# Designing a minibinder for a STAS-like domain

The target is a STAS-like domain-containing protein from Clostridioides difficile.

Target sequence: MWKIFRNKTIRKKIRTDIINSIKKGEKVIFDFNGVSIISNSFADECFGKILEEMELQTLVNNTEFKDTNDNIRIIIKSVLRKY

Starting binder: METREERIRRILARAVRVAREARRRGRSVLIVEPPPTGGDPDDLTLFFGPSTERSIRELRRLLRRALRSPDAEVSLN

Computed backbone of the complex, before any changes:
């Protein structure tokens, strides 16, 4: 079932759904087509804090970041490196 | 400047394309949609769901309802 998240305060809910999908053995694509900028806070809340619940290798093996620009890649790597 | 209708049609086309591509690889999809022009760049809209044929039909129906209503809010979790 598709879910839509429009509020900054519900990023924990999306993170939980991603974690649950990975735990069920499902791989997840993160599509950034048309996105020019994200904040460190967004990247940490959605992706970084996943690493409080699984190892980096598990996350990397079960996800794909698609259509990121260079700045977005730098931010995501920086956030994941903190864990 | 992109109208609300143009934005919803663009989101629909993007979501269907990405979900069908993900279906071939057996994946769920998080689609990150930037805010409209002039908005807070941190105010992203997120669409998350499985890439099954049923879920793609559900997504199409959801976005088409948004097109028919100028104030349509689709379900939040």
């Amino acid at each position: 079932m598709w879910k839509i998240f429009r509020n900054k305060t519900i990023r924990k809910k999306i993170r939980t759904d991603i974690i649950n999908s990975i735990k069920k053995g499902e791989k997840v694509i993160f599509d950034f087509n048309g996105v020019s900028i994200i904040s460190n806070s967004f990247a940490d809340e959605c992706f970084g804090k996943i690493l409080e619940e699984m190892e980096l290798q598990t996350l990397v093996n079960n996800t794909e970041f698609k259509d990121t620009n260079d700045n977005i890649r730098i931010i995501i790597k920086s956030v994941l490196r903190k864990y | 400047m992109e109208t609300r209708e143009e934005r919803i049609r663009r989101i629909l086309a993007r979501a269907v394309r990405v979900a069908r591509e993900a279906r071939r690889r057996g994946r769920s999809v998080l689609i990150v949609e930037p805010p409209p022009t002039g908005g807070d760049p941190d105010d992203l809209t997120l669409f998350f769901g499985p890439s099954t044929e049923r879920s793609i039909r559900e997504l199409r129906r959801l976005l088409r309802r948004a097109l028919r209503s100028p104030d349509a809010e689709v379900s939040l979790n």

None of these binders has been made or assayed; all structures and binding effects are predictions.

## The second helix and the loop at position 44

Step 1 takes the starting binder as the reference and introduces p.Leu59Ala and p.Leu62Gln. These helical leucines rest against target Trp2 and Ile4, respectively. Predicted binding is greatly reduced. Ala59 still reaches Trp2, while Gln62 trades the Ile4 contact for a hydrogen bond to the Trp2 backbone, probably poor compensation for the lost nonpolar surface.

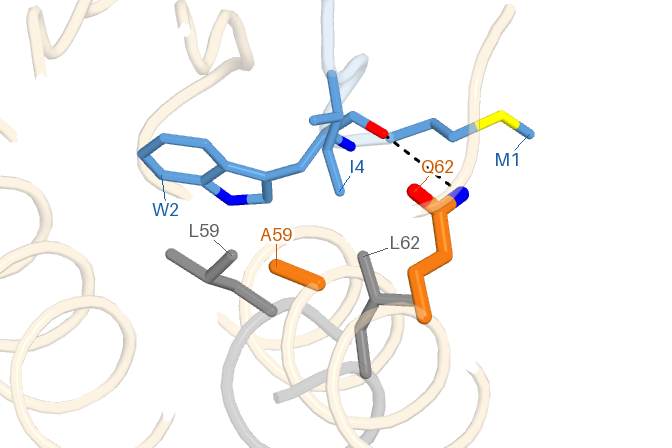
Mutations p.Leu59Ala and p.Leu62Gln near target Met1, Trp2 and Ile4, with old side chains gray, new ones orange and target residues blue. Each close-up shows one of several predicted models, with close polar atoms joined by dashes; the description keeps to bonds found in a majority of the models.

Step 2 pairs p.Leu44Trp, at a loop residue touching target Phe42, with p.Leu59Arg, beside target Trp2. The variant comes out far behind in the prediction. Trp44 spreads across target Val35, Ile38 and Phe42, but Arg59 only grazes Trp2, and binder Asp40 and Asp42 lose polar contacts. Leu59 may be the common factor in these first steps, though neither isolates it.

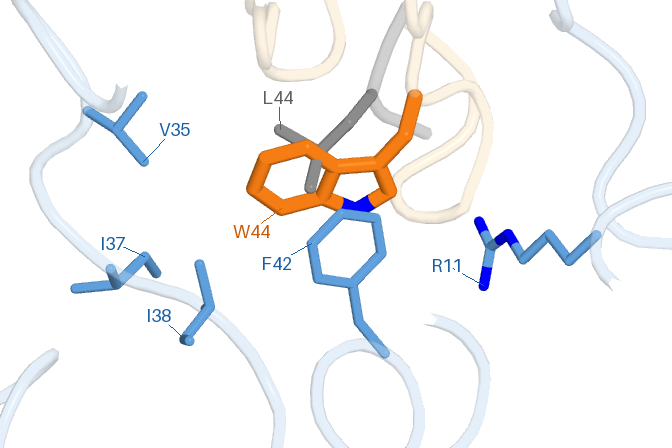
Mutation p.Leu44Trp among target Val35, Ile38 and Phe42.

## The strands and their flanking residues

Step 3 makes p.Ser28Asn and p.Glu73Asp. Ser28, in the first strand, hydrogen-bonds to target Glu26 and pairs its backbone with Lys27 and Ile29; Glu73 has no lasting contact. This is a better predicted binder and becomes the reference. Asn28 keeps those bonds and adds one to target Ser21, plausibly because its amide reaches farther. Asp73 bonds to the backbone of target Arg6 and touches Ile10, so either mutation could contribute.

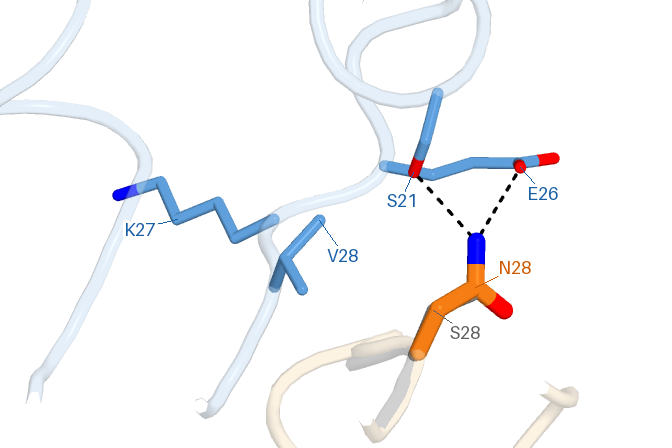
Mutation p.Ser28Asn beside target Ser21, Glu26 and Lys27.

Step 4 combines the loop mutations p.Arg27Gln and p.Asp42Trp. Arg27 lies against target Lys27 and Ile29 and forms a salt bridge with Glu64; Asp42 makes polar contacts with target Lys8, Arg11 and Ser39. The modelled interaction gets weaker. Gln27 keeps the packing without the bridge, Trp42 moves onto target Ile37, Ile38 and Ser39, and binder Asp40 loses its bridge to Lys8. An acid probably suits this basic patch better than an aromatic ring.

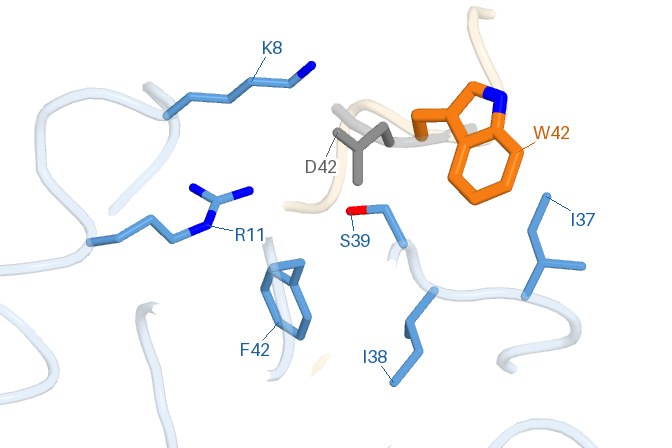
Mutation p.Asp42Trp near target Lys8, Arg11, Ile38 and Ser39.

Step 5 introduces p.Leu30Asn, p.Phe48Tyr and p.Leu67Lys. Leu30, in the first strand, contacts target Ile14, Phe30 and Phe47; Phe48, in the second, contacts Ile14, Asp17, Ile18 and Val28. Leu67 only brushes target Arg6. The result is a much poorer predicted binder, with no reliable placement on the target. New contacts cannot be read, but polar groups in this largely hydrophobic patch are a likely cause.

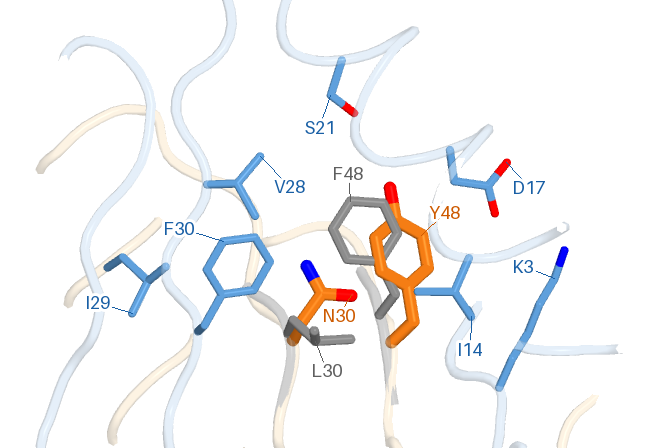
Mutations p.Leu30Asn and p.Phe48Tyr near target Ile14, Asp17, Val28 and Phe30.

Step 6 shortens two side chains with p.Ile31Val and p.Leu62Ala. Both original residues touch target Trp2, and Leu62 also meets Ile4. Predicted binding falls sharply. Val31 only skims Trp2, Ala62 loses contact, and binder Val74 gives up its backbone bond to Ile4. The tryptophan seems to need close nonpolar cover, although the blame cannot be divided between the mutations.

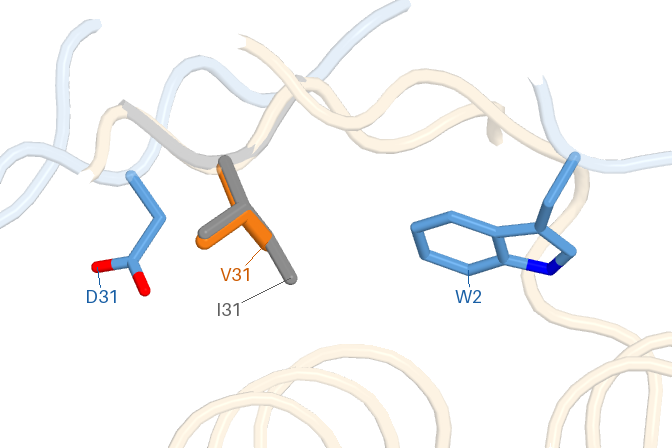
Mutation p.Ile31Val beside target Trp2 and Asp31.

Step 7 applies p.Val32Leu and p.Leu46Val, one in each strand. Val32 touches target Phe32 and Val35, and Leu46 touches Phe5, Ile14 and Phe42. Predicted binding is essentially unchanged, so the reference stays. Both positions keep their backbone pairing. Val46 no longer reaches Phe42, but Leu32 now does in place of Val35, which suggests that one side chain makes up for the other.

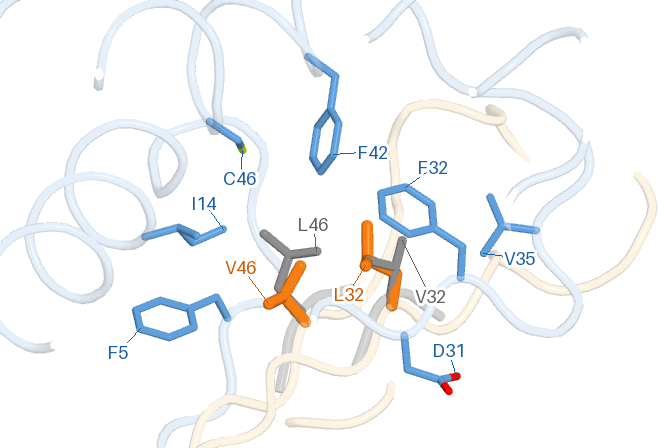
Mutations p.Val32Leu and p.Leu46Val around target Phe5, Ile14, Phe32 and Phe42.

## Around target Trp2 and Phe42

Step 8 makes p.Ser55Thr and p.Leu76Asp. Ser55, in the second helix, hydrogen-bonds to target Trp2, as does the backbone of Leu76 in the tail. The variant comes out behind in the prediction. Thr55 preserves the serine's bonds, whereas Asp76 disengages and binder Val29, Val74 and Asn77 lose contacts with the target's N-terminal segment. The new charge in the tail is the likelier, though unproven, cause.

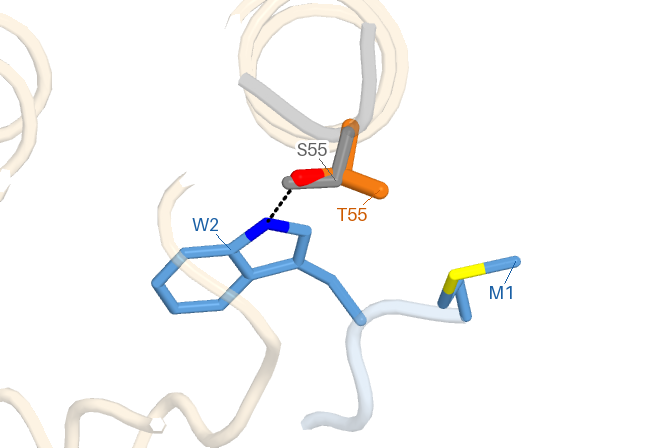
Mutation p.Ser55Thr next to target Met1 and Trp2.

Step 9 joins p.Leu44Trp, at the contact with target Phe42, to p.Ser55Asp, at the hydrogen bonds to target Trp2. The modelled interaction is about as strong as before, and neither mutation is kept. Trp44 again covers target Val35, Ile38 and Phe42, and Asp55 bonds to the Met1 backbone. These gains may offset polar contacts lost by binder Asp40 and Asp42. Since Trp44 is tolerated here, p.Leu59Arg becomes the stronger suspect in step 2.

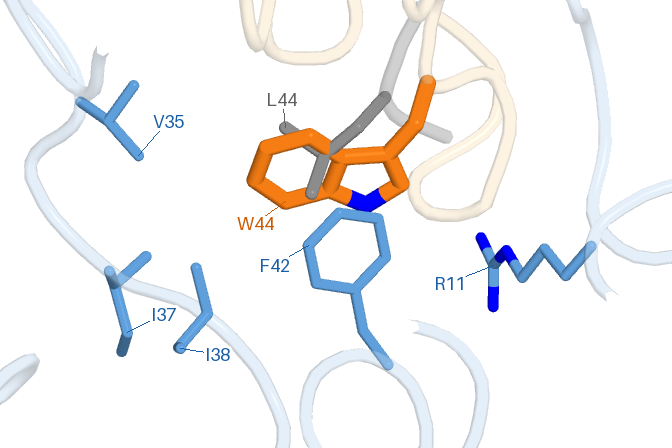
Mutation p.Leu44Trp with target Arg11, Val35, Ile38 and Phe42.

Step 10 introduces p.Leu46Asp and p.Ala66Ser. Leu46 sits among target Phe5, Ile14 and Phe42, and the backbone of Ala66 bonds to target Arg6. Predicted binding is severely reduced, and the binder's position becomes uncertain. Burying a carboxylate among nonpolar side chains is costly, so Asp46 probably matters more than the modest change at 66.

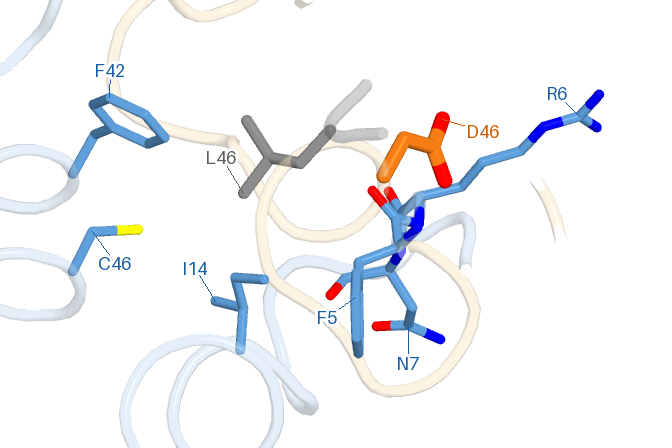
Mutation p.Leu46Asp, overlaid on the earlier design's pose, among target Phe5, Ile14 and Phe42.

Step 11 pairs p.Leu46Ile, in that same pocket, with p.Pro70Asn, at a loop residue whose backbone bonds to target Arg6. The variant draws level in the prediction and is set aside. Ile46 retains the leucine's contacts, while Asn70 makes none that persist. Together with step 7, this suggests that position 46 depends more on aliphatic character than on exact shape.

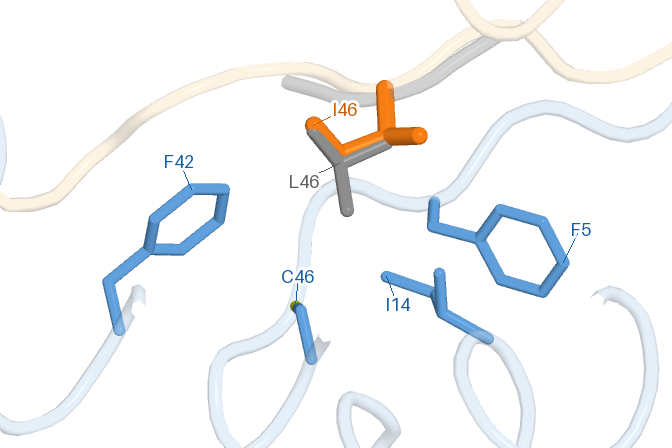
Mutation p.Leu46Ile among target Phe5, Ile14 and Phe42.

Step 12 combines p.Arg27Ala, p.Leu44Pro and p.Phe48Met. Arg27 bridges to target Glu64 but lies close to the like-charged Lys27; Leu44 touches target Phe42; Phe48 meets target Ile14, Asp17, Ile18 and Val28. Predicted binding is improved, and all three mutations enter the reference. Each position keeps its packing partners, and binder Asp42 gains a bond to the Phe42 backbone. Proline may steady the loop, and flexible methionine may fit more easily. Alanine removes both bridge and repulsion, but so did glutamine in step 4, and no single mutation can take the credit.

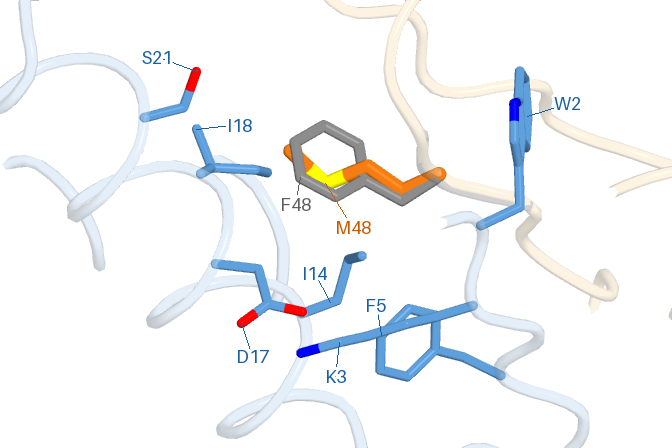
Mutation p.Phe48Met beside target Ile14, Asp17 and Ile18.

## The periphery and the binder's tail

Step 13 makes p.Ser69Asn and p.Ser75Val. The backbone of Ser69 bonds to target Arg6, while Ser75 has no regular partner. Predicted binding is about the same, and the reference stands. Neither new residue holds on to the target, so the bond from position 69 appears dispensable.

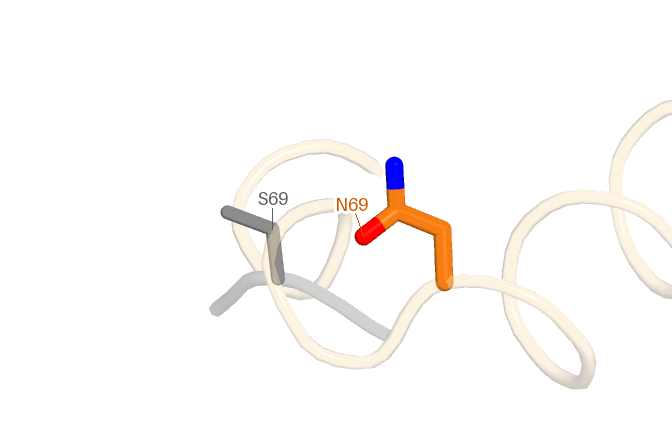
Mutation p.Ser69Asn, with the old binder overlaid on the new pose and no target residue near enough to draw.

Step 14 introduces p.Thr37Pro in a loop and p.Leu63Phe in the second helix, where neither original residue keeps contact with the target. The modelled interaction scarcely changes, and the pair is dropped. Both replacements also stay clear of the target, which probably explains the lack of effect.

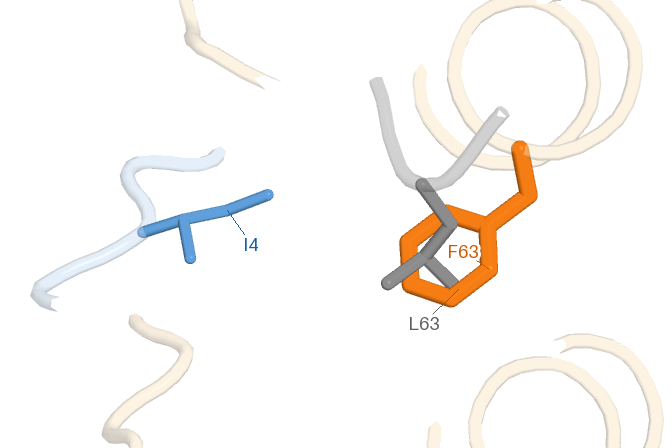
Mutation p.Leu63Phe with target Ile4.

Step 15 brings together p.Leu63Phe and p.Ser75Val, again at positions without a persistent target contact. This variant comes out ahead in the prediction and becomes the reference. Val75 lightly touches target Ile4 and Arg6, and binder Val74 gains a backbone bond to Arg6, but Phe63 remains out of contact and binder Leu62 loses Ile4. Each mutation was neutral with a different partner, and the contacts do not explain their joint benefit.

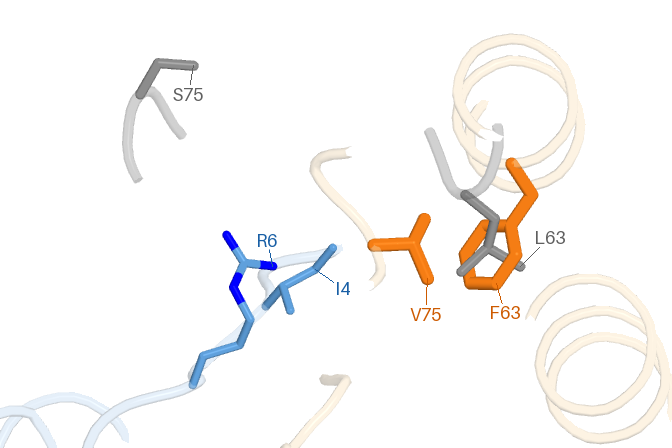
Mutations p.Leu63Phe and p.Ser75Val near target Ile4 and Arg6, with the old binder overlaid on the new pose.

## The first helix and the hydrophobic center

Step 16 applies p.Arg17Val, p.Arg25His and p.Leu30Ala. In the first helix, Arg17 grazes target Asn33 and Arg25 forms a salt bridge with Glu64; Leu30 nestles against target Ile14, Ile18 and Phe30. The modelled interaction gets much weaker. Val17 and His25 are out of contact, and Ala30 keeps its strand pairing and Phe30 but reaches neither isoleucine. A gap in the hydrophobic center would fit step 5, though the lost bridge may also matter.

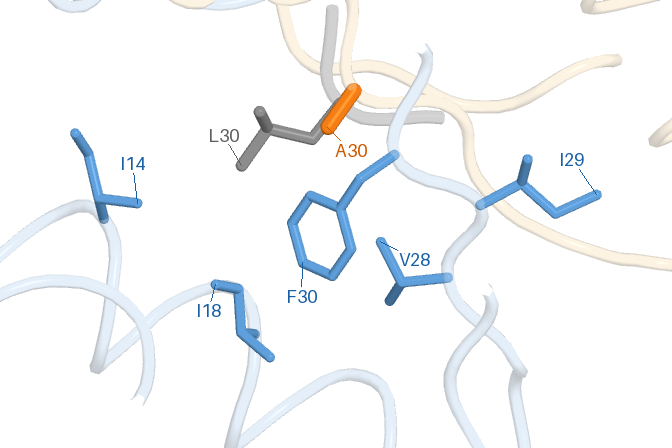
Mutation p.Leu30Ala near target Ile14, Ile18 and Phe30.

Step 17 makes p.Leu46Lys, in the pocket of target Phe5, Ile14 and Phe42, and p.Leu76Tyr, at a residue now just brushing target Arg6. This is a far poorer predicted binder, for which no dependable complex emerges. Read alongside step 10, it suggests that the pocket rejects charge of either sign, though Tyr76 may contribute.

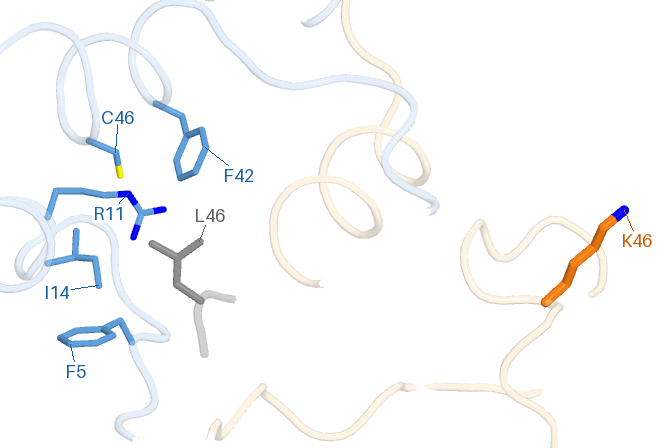
Mutation p.Leu46Lys, overlaid on the earlier design's pose, among target Phe5, Ile14 and Phe42.

## The resulting interface

The best design is the reference from step 15, carrying p.Arg27Ala, p.Ser28Asn, p.Leu44Pro, p.Phe48Met, p.Leu63Phe, p.Glu73Asp and p.Ser75Val. It is a much better predicted binder than the start, with a confidently modelled interface.

Final sequence: METREERIRRILARAVRVAREARRRGANVLIVEPPPTGGDPDDPTLFMGPSTERSIRELRRLFRRALRSPDADVVLN

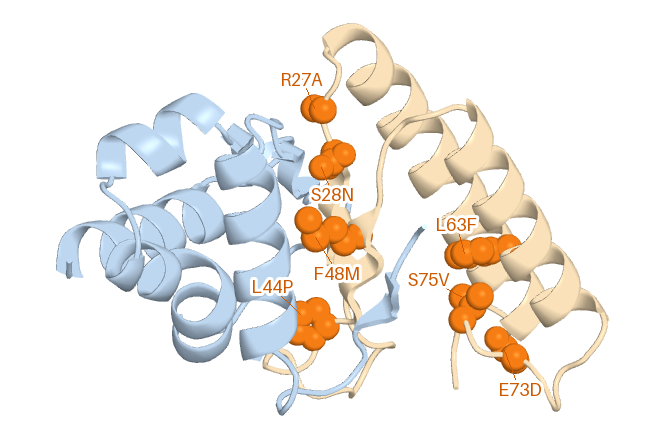
The whole final complex, with the target pale blue, the binder pale orange and side chains that differ from the start as orange spheres.

The predictions favor two binder strands that pair with the target's backbone, one along Lys27 to Asp31 and the other along Lys3 to Phe5. Their side chains should fill the hydrophobic surface around target Ile14: leucine at binder position 30, an aliphatic residue at 46, and methionine or phenylalanine at 48. Target Trp2 is best covered by sizeable nonpolar residues, as in binders retaining Ile31, Leu59 and Leu62.

At the rim, the favored design has asparagine at 28 for target Ser21 and Glu26, and acids at 40, 42 and 43 facing target Lys8 and Arg11. It also retains salt bridges from binder Arg14, Glu21 and Arg25 to target Asp31, Lys66 and Glu64. Position 44 accepts varied nonpolar shapes. Although these preferences are inferred from combined mutations, the predictions argue against charge at 46, small or polar residues at 30, and thinning the cover over target Trp2.